The target is the ribosomal subunit interface protein from the Bacteroidota/Chlorobiota group.

Target sequence: MKTTFTARHFECSQDLKEFSLSSVEKLEQFFDKIIVCDIVLQPGQDDDNPAIAELNVKVPKTLINVKEEAPSYEQAIGTAVDTAVRQLRKYKSKHFEHY

Starting minibinder sequence: GPPPSYKYRLMINAGMDKKIAKKVIEIAKRLFPNAKVRANMIVIRAKTEKELKEMKEKFVKEAKKELKNVKSLKEIFEGETDNLAYVNFSSKKQ

Predicted starting complex, target first:
Amino acid sequence: MKTTFTARHFECSQDLKEFSLSSVEKLEQFFDKIIVCDIVLQPGQDDDNPAIAELNVKVPKTLINVKEEAPSYEQAIGTAVDTAVRQLRKYKSKHFEHY
Amino acid sequence: GPPPSYKYRLMINAGMDKKIAKKVIEIAKRLFPNAKVRANMIVIRAKTEKELKEMKEKFVKEAKKELKNVKSLKEIFEGETDNLAYVNFSSKKQ
Repeated sequence: MKTTFTARHFECSQDLKEFSLSSVEKLEQFFDKIIVCDIVLQPGQDDDNPAIAELNVKVPKTLINVKEEAPSYEQAIGTAVDTAVRQLRKYKSKHFEHY
Repeated sequence: GPPPSYKYRLMINAGMDKKIAKKVIEIAKRLFPNAKVRANMIVIRAKTEKELKEMKEKFVKEAKKELKNVKSLKEIFEGETDNLAYVNFSSKKQ
């Protein structure tokens, strides 16, 4: 799985970058046919949920896009990964439904 | 409707080290009574770009002073883009 990381509108600490890259490893363990996983972090406008994490997960014939807002980037990434797992499960179910 | 919010904001990410984050939050609340704290993120709104820059400079100066003896602190990242100023804290691994 190719993984990219982008922090928009701020300089991200190495700690947060490493946390983000580690958090998406779960997706590859869940589905080994992922082509690309792009991670984008950026500040949002909502003071209650000021951190935005976006995941773009490219699988065969489909792009899974997840965008989550949370109180922290760590929470936003965690929630985005969980949502991506649920969408990957639906994708896998569709590919095996005709057996 | 929701109350008006000012355009400019200072965002402080206190990081994942609990000792650093506790001190960073305490400093921010002392300097800015209107600071909004959620998890390890602090948001302070400002009326003008000048006020935003002054708030960031004031916070960074105080943080450097009060955190100088915290051995787990690795680096403070700071910058400005458009109507956002940011300050991010990193820690040494374990």

Nothing here was measured; every structure and every effect on binding is a computed prediction.

## Variant 1: Asn40→Lys/Val43→Met

The binder's loop residue Asn40 grazed target Ser72 and Glu74, while Val43, on strand 3, rested against target Asp47 and Pro50. Once both replacements were introduced, predicted binding became far weaker. No reliable complex emerged, so neither could be singled out, and the starting design remained the running best.

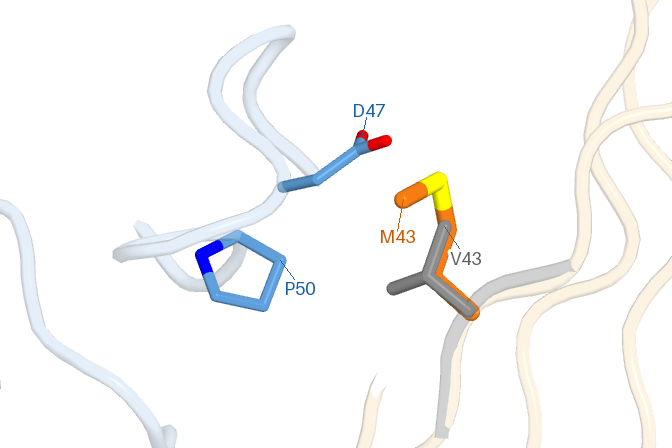
Val43→Met overlaid on the earlier pose near target Asp47 and Pro50, with the old side chain gray, the new one orange and target residues blue. Throughout, dashed lines are the polar contacts of just the one model drawn; the text goes by what most predictions agree on, which may be fewer bonds.

## Variant 2: Met16→Glu

Met16, in a binder loop, lay against target Asp15, Phe19 and Glu74. Glutamate appeared highly detrimental to modelled binding. The binder could not be placed with confidence, plausibly because a negative charge had replaced a nonpolar side chain between two acidic residues.

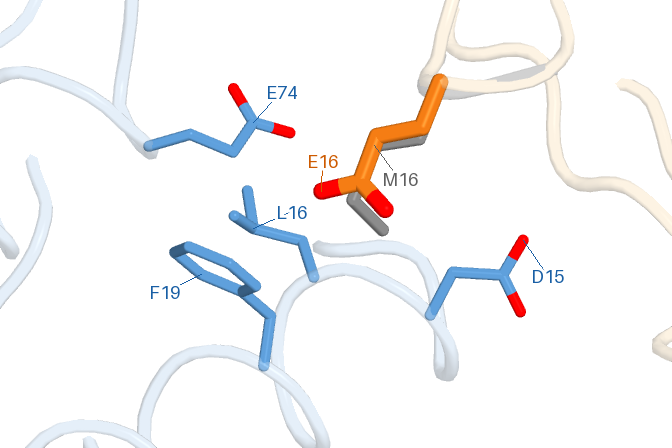
Met16→Glu overlaid on the earlier pose, with target Asp15, Leu16, Phe19 and Glu74.

## Variant 3: Arg9→Asn

On binder strand 1, Arg9 hydrogen-bonded to the backbone of target Gly44 and leaned on Gln45. The replacement sharply lowered predicted affinity. No convincing binding mode remained; asparagine was probably too short to reach that backbone.

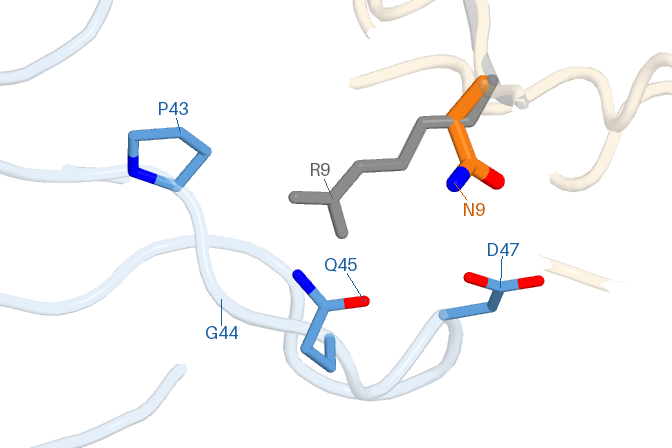
Arg9→Asn overlaid on the earlier pose, with target Pro43, Gly44, Gln45 and Asp47.

## Variant 4: Met16→Leu

Leucine replaced the binder methionine that touched target Asp15, Phe19 and Glu74. Binding was estimated to be greatly diminished. The arrangement of the complex became uncertain, suggesting that nonpolar character alone was not enough at this position in the starting design.

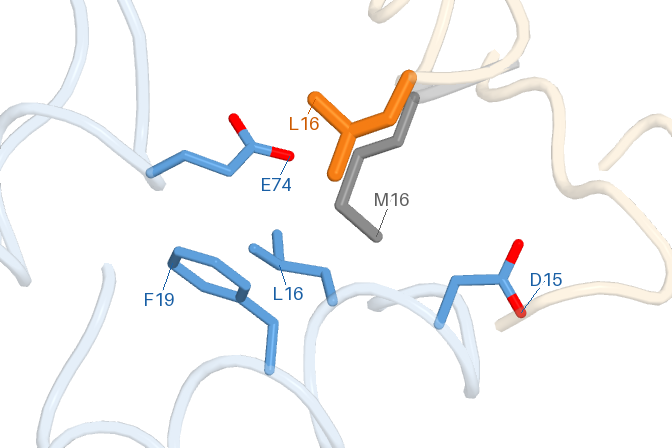
Met16→Leu overlaid on the earlier pose, with target Asp15, Leu16, Phe19 and Glu74.

## Variant 5: Phe77→Ile

Phe77, on binder strand 4, contacted target Glu11 and Ser13. With isoleucine, the predicted interface was far better, and this variant became the running best. Ile77 touched the same two residues, so the contacts did not explain the gain. A smaller, β-branched side chain may have suited both its own strand and the polar target loop.

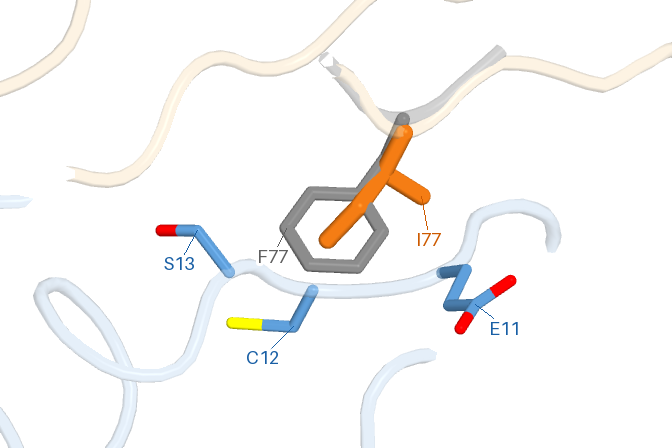
Phe77→Ile with target Glu11, Cys12 and Ser13.

## Variant 6: Met11→Leu

Met11, on binder strand 1, sat against target Pro43 and Pro50. The leucine variant outperformed the running best in the predictions and was carried forward. Leu11 touched only Pro43, while binder Asn40 gained a hydrogen bond to target Glu74. The more compact side chain perhaps let the surfaces settle together differently.

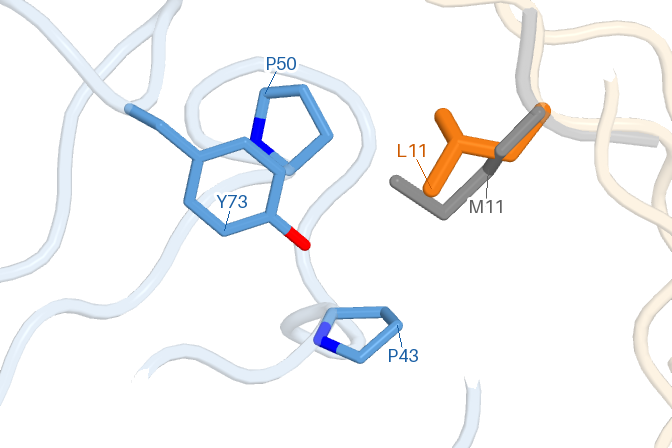
Met11→Leu with target Pro43, Pro50 and Tyr73.

## Variant 7: Arg9→Met

Binder Arg9 held the backbone of target Gly44 and lay along Gln45. With methionine in its place, the design was predicted to bind far more weakly. Met9 only brushed target Phe19 and Glu74, and binder Leu11 left target Pro43, suggesting a shifted pose. Neither this long nonpolar side chain nor the short polar asparagine had served, so the position probably needed arginine's reach combined with its charged, hydrogen-bonding tip.

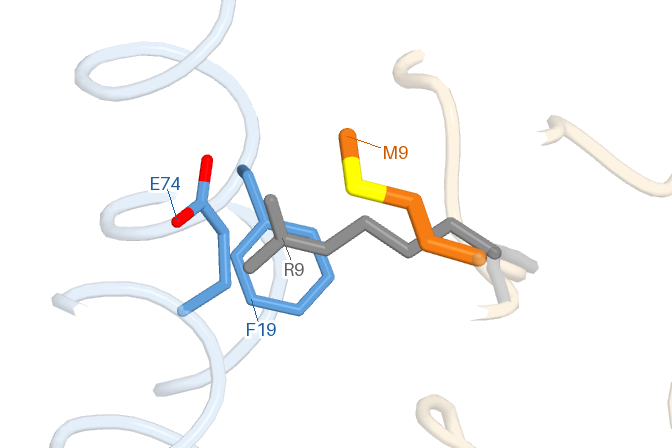
Arg9→Met with target Phe19 and Glu74, the old binder overlaid on the new pose.

## Variant 8: Thr81→His/Ser91→Arg

Thr81, on binder strand 4, touched target His9, and Ser91, on strand 5, hydrogen-bonded through its backbone to target Asp15. The pair appeared beneficial to computed binding, and both entered the running best. His81 added a hydrogen bond to His9, while Arg91 kept the backbone bond. The new bond or the positive charge near Asp15 could have helped, but neither replacement was tested alone.

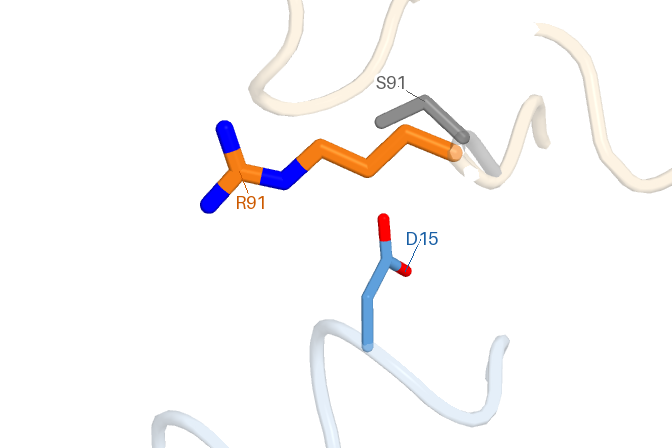
Ser91→Arg with target Asp15.

## Variant 9: Asn40→Ser/Leu84→Phe

Binder Asn40 hydrogen-bonded to target Glu74, and Leu84, on strand 5, covered target Pro43. Together the replacements lowered predicted affinity steeply. Ser40 had no stable partner, Phe84 met target Gly78, and binder Arg45 and Arg91 lost their hydrogen bonds to target Gln45 and Asp15. The binder had apparently moved, though either replacement could have caused it.

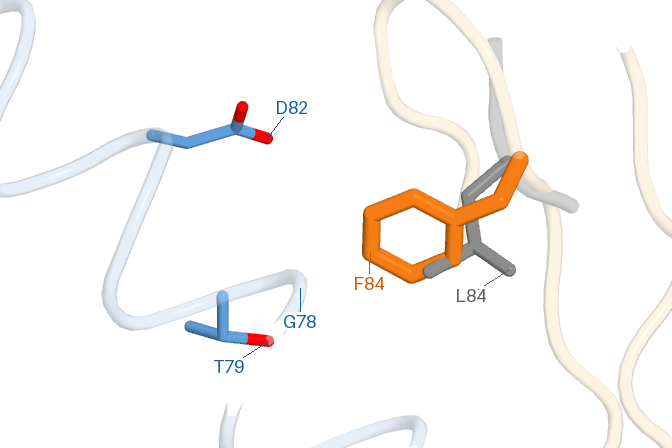
Leu84→Phe with target Gly78, Thr79 and Asp82, the old binder overlaid on the new pose.

## Variant 10: His81→Asp

Binder His81 touched target His9 and hydrogen-bonded to it. Aspartate was estimated to leave binding about the same and was not kept. Asp81 preserved both interactions, suggesting that the ring was dispensable.

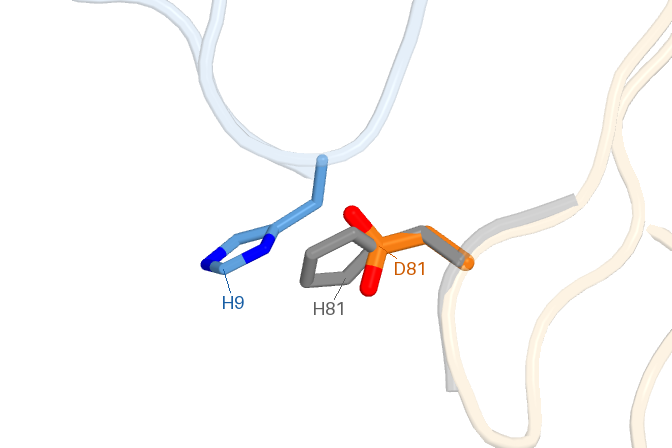
His81→Asp with target His9.

## Variant 11: His81→Asn

Asparagine replaced the same binder histidine opposite target His9. The predicted interface was about equal to that of the running best, which retained His81. Asn81 touched His9 without a hydrogen bond, so that bond probably contributed little.

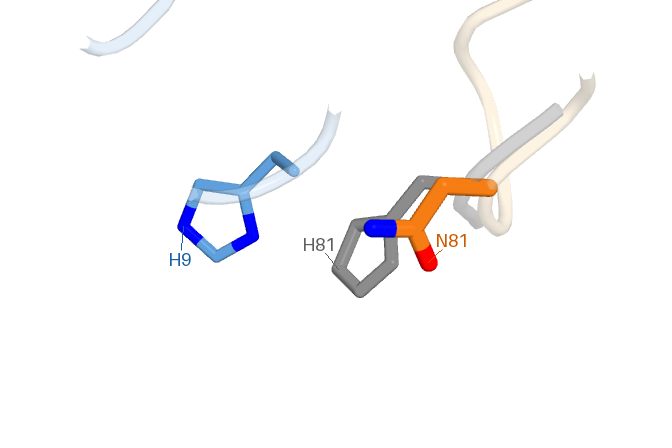
His81→Asn with target His9.

## Variant 12: Ser90→Glu

Ser90, on binder strand 5, made only glancing contact with target Ser13 and Asp15. In predicted binding, the variant matched the running best without displacing it. Glu90 lay against target Gln14 and hydrogen-bonded to its backbone, but binder Met41 lost contact with target Ser72, and binder Arg91 lost its bond to Asp15. Gains and losses may have cancelled.

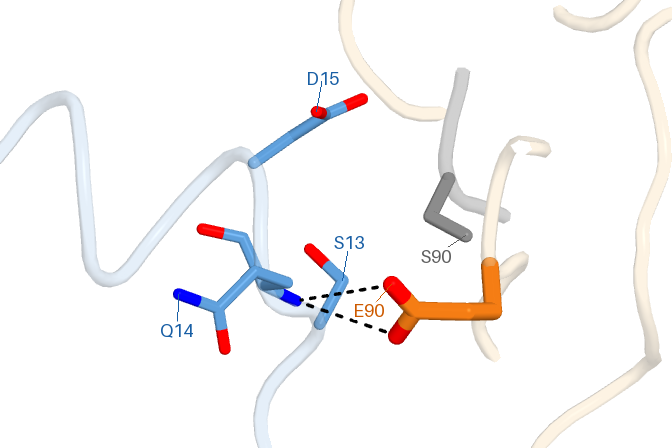
Ser90→Glu with target Ser13, Gln14 and Asp15.

## Variant 13: Arg38→Phe

Arg38, on binder strand 2, touched target Asp48 and Pro71 and formed a salt bridge with the aspartate. Once phenylalanine was introduced, modelled binding became much weaker. Phe38 contacted target Asp47, Asp48 and Pro71, but the bridge was gone, and binder Lys36 also lost its bridge to Asp48 and its contact with Asp47. Aromatic packing seemingly could not replace charge pairing on this acidic loop.

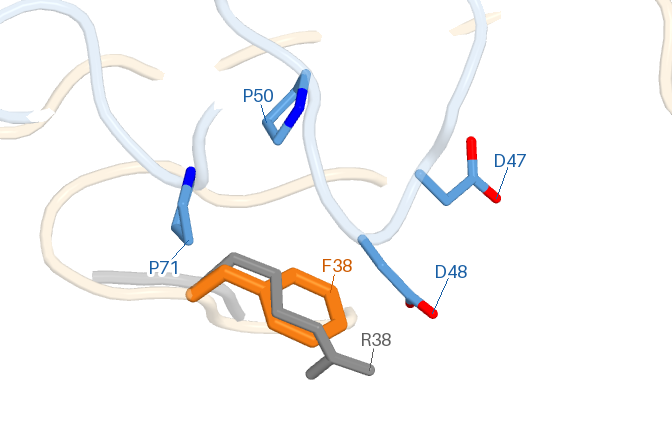
Arg38→Phe with target Asp47, Asp48, Pro50 and Pro71.

## Variant 14: Met16→Leu/Lys93→Gln

Binder Met16 touched target Asp15, Phe19 and Glu74, while Lys93, in the binder's tail, formed a salt bridge with target Glu18. The pair appeared inconsequential for predicted binding and was not adopted. Leu16 kept Asp15 and Glu74 but lost Phe19, and Gln93 hydrogen-bonded to Glu18. Leucine had been very costly in the starting design; perhaps the replacements adopted since had made the interface more tolerant.

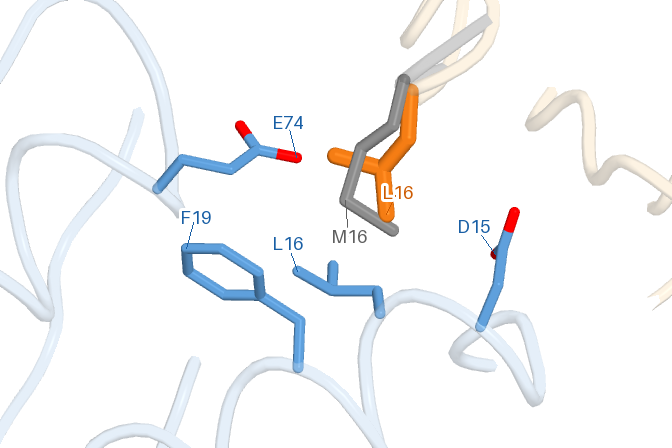
Met16→Leu with target Asp15, Leu16, Phe19 and Glu74.

## Variant 15: Val43→Arg

Binder Val43 nestled against target Asp47 and Pro50. Arginine greatly lowered computed affinity. Arg43 formed a salt bridge with Asp47, and binder Arg38 gained a hydrogen bond to the backbone of target Asp48. However, the Pro50 contact vanished, as did the packing of binder Leu11, Lys36 and Arg38 against target Pro43, Asp47 and Asp48, respectively. The extra bulk probably disrupted more than the new bonds repaid.

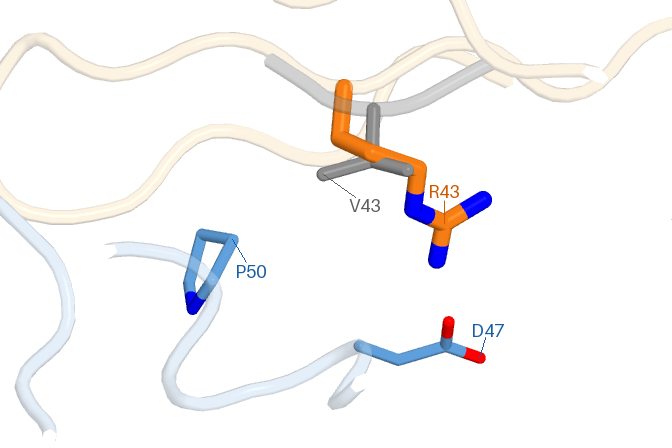
Val43→Arg with target Asp47 and Pro50.

## Variant 16: Val43→Ile

Isoleucine replaced the same binder valine beside target Asp47 and Pro50. Estimated binding was essentially unchanged, and valine stayed. Ile43 kept both contacts, suggesting room for one more carbon on a branched, nonpolar side chain.

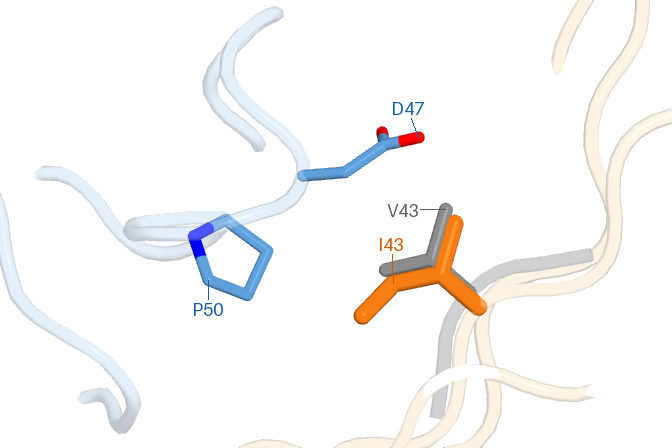
Val43→Ile with target Asp47 and Pro50.

## Variant 17: Asn40→Arg

Binder Asn40 supplied a hydrogen bond to target Glu74. With arginine, the predicted interface was worse than that of the running best. Despite its complementary charge, Arg40 found no lasting contact, perhaps because it was too long to meet Glu74 from this loop.

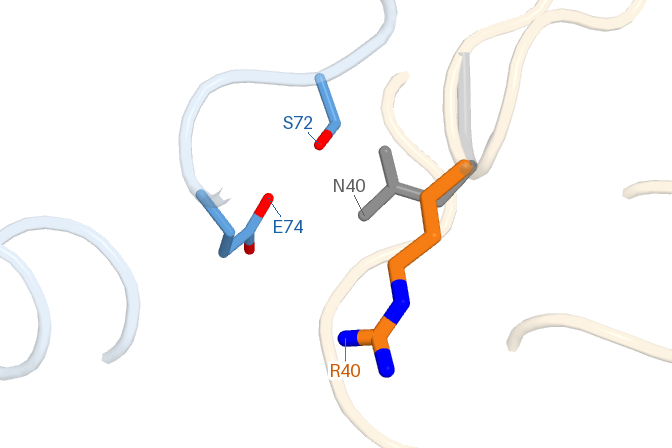
Asn40→Arg with target Ser72 and Glu74.

## Variant 18: Lys93→Gln

Binder Lys93, the salt-bridge partner of target Glu18, was now replaced alone. The variant tied with the running best in the predictions, and lysine stayed. Gln93 hydrogen-bonded to Glu18, apparently an adequate exchange. This made it less likely that glutamine had offset a leucine penalty in variant 14.

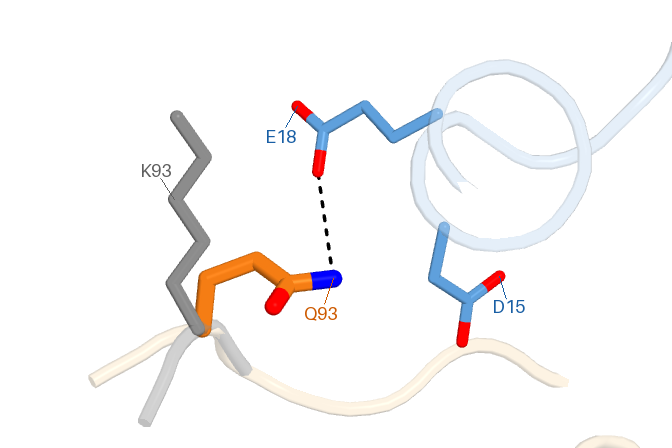
Lys93→Gln with target Asp15 and Glu18.

## Variant 19: Lys93→Met

Methionine replaced the same binder lysine paired with target Glu18. With it in place, the design was predicted to bind neither more tightly nor more weakly, and it was not kept. Met93 rested against target Asp15 and Glu18, so the salt bridge seemed unnecessary.

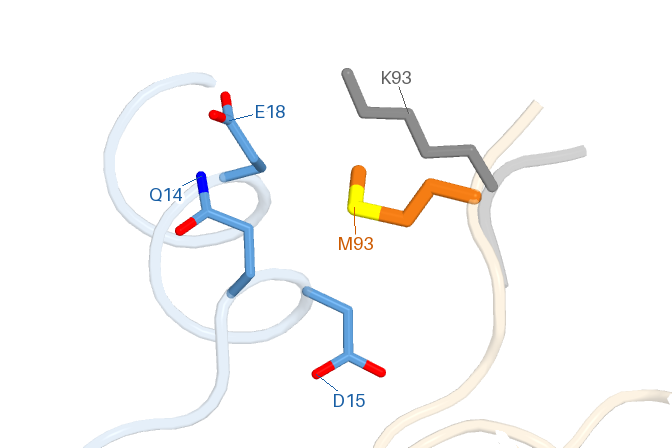
Lys93→Met with target Gln14, Asp15 and Glu18.

## What the predictions favored

The best design overall was variant 8, carrying Met11→Leu/Phe77→Ile/Thr81→His/Ser91→Arg. Its interface was confidently modelled, and its predicted binding was far better than that of the start.

Final sequence: GPPPSYKYRLLINAGMDKKIAKKVIEIAKRLFPNAKVRANMIVIRAKTEKELKEMKEKFVKEAKKELKNVKSLKEIIEGEHDNLAYVNFSRKKQ

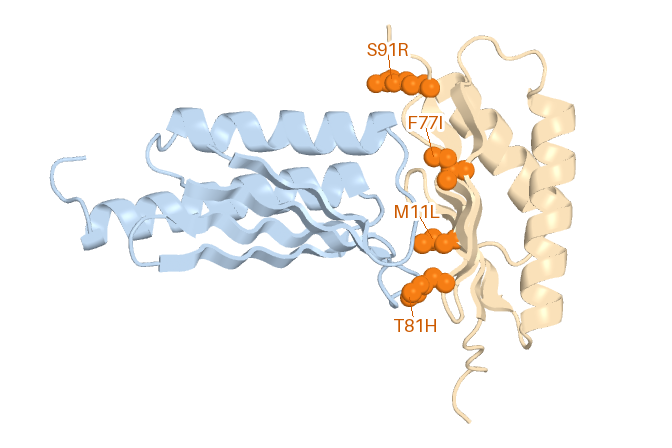
The final complex, with the target pale blue, the binder pale orange and side chains that differ from the start as orange spheres.

Along the target's acidic loop, from Gly44 to Asp48, the predictions favored long, positively charged binder side chains. Arg9 and Arg38 were both very costly to replace. Lys36 and Arg45 added salt bridges, though neither was varied. Near target Pro43 and Pro50, compact nonpolar residues were preferred: leucine at binder position 11 and valine or isoleucine at 43, accompanied by Met41 and Leu84, whose individual contributions went untested.

Along target His9 to Asp15, the predictions strongly favored isoleucine over phenylalanine at binder position 77, and favored His81 with Arg91 as a pair. Binder Tyr86 and Asn88, never varied, hydrogen-bonded to the backbone of target Glu11. Near target Glu74, binder Asn40 and Met16 were the safest choices, while binder positions 81, 90 and 93 tolerated the alternatives tried.

The replacements to avoid, by these predictions, were those that removed the binder's arginines at 9 or 38, put a negative charge at 16, or placed arginine at 40 or 43, where a nearby target acid did not make up for an apparently poor fit.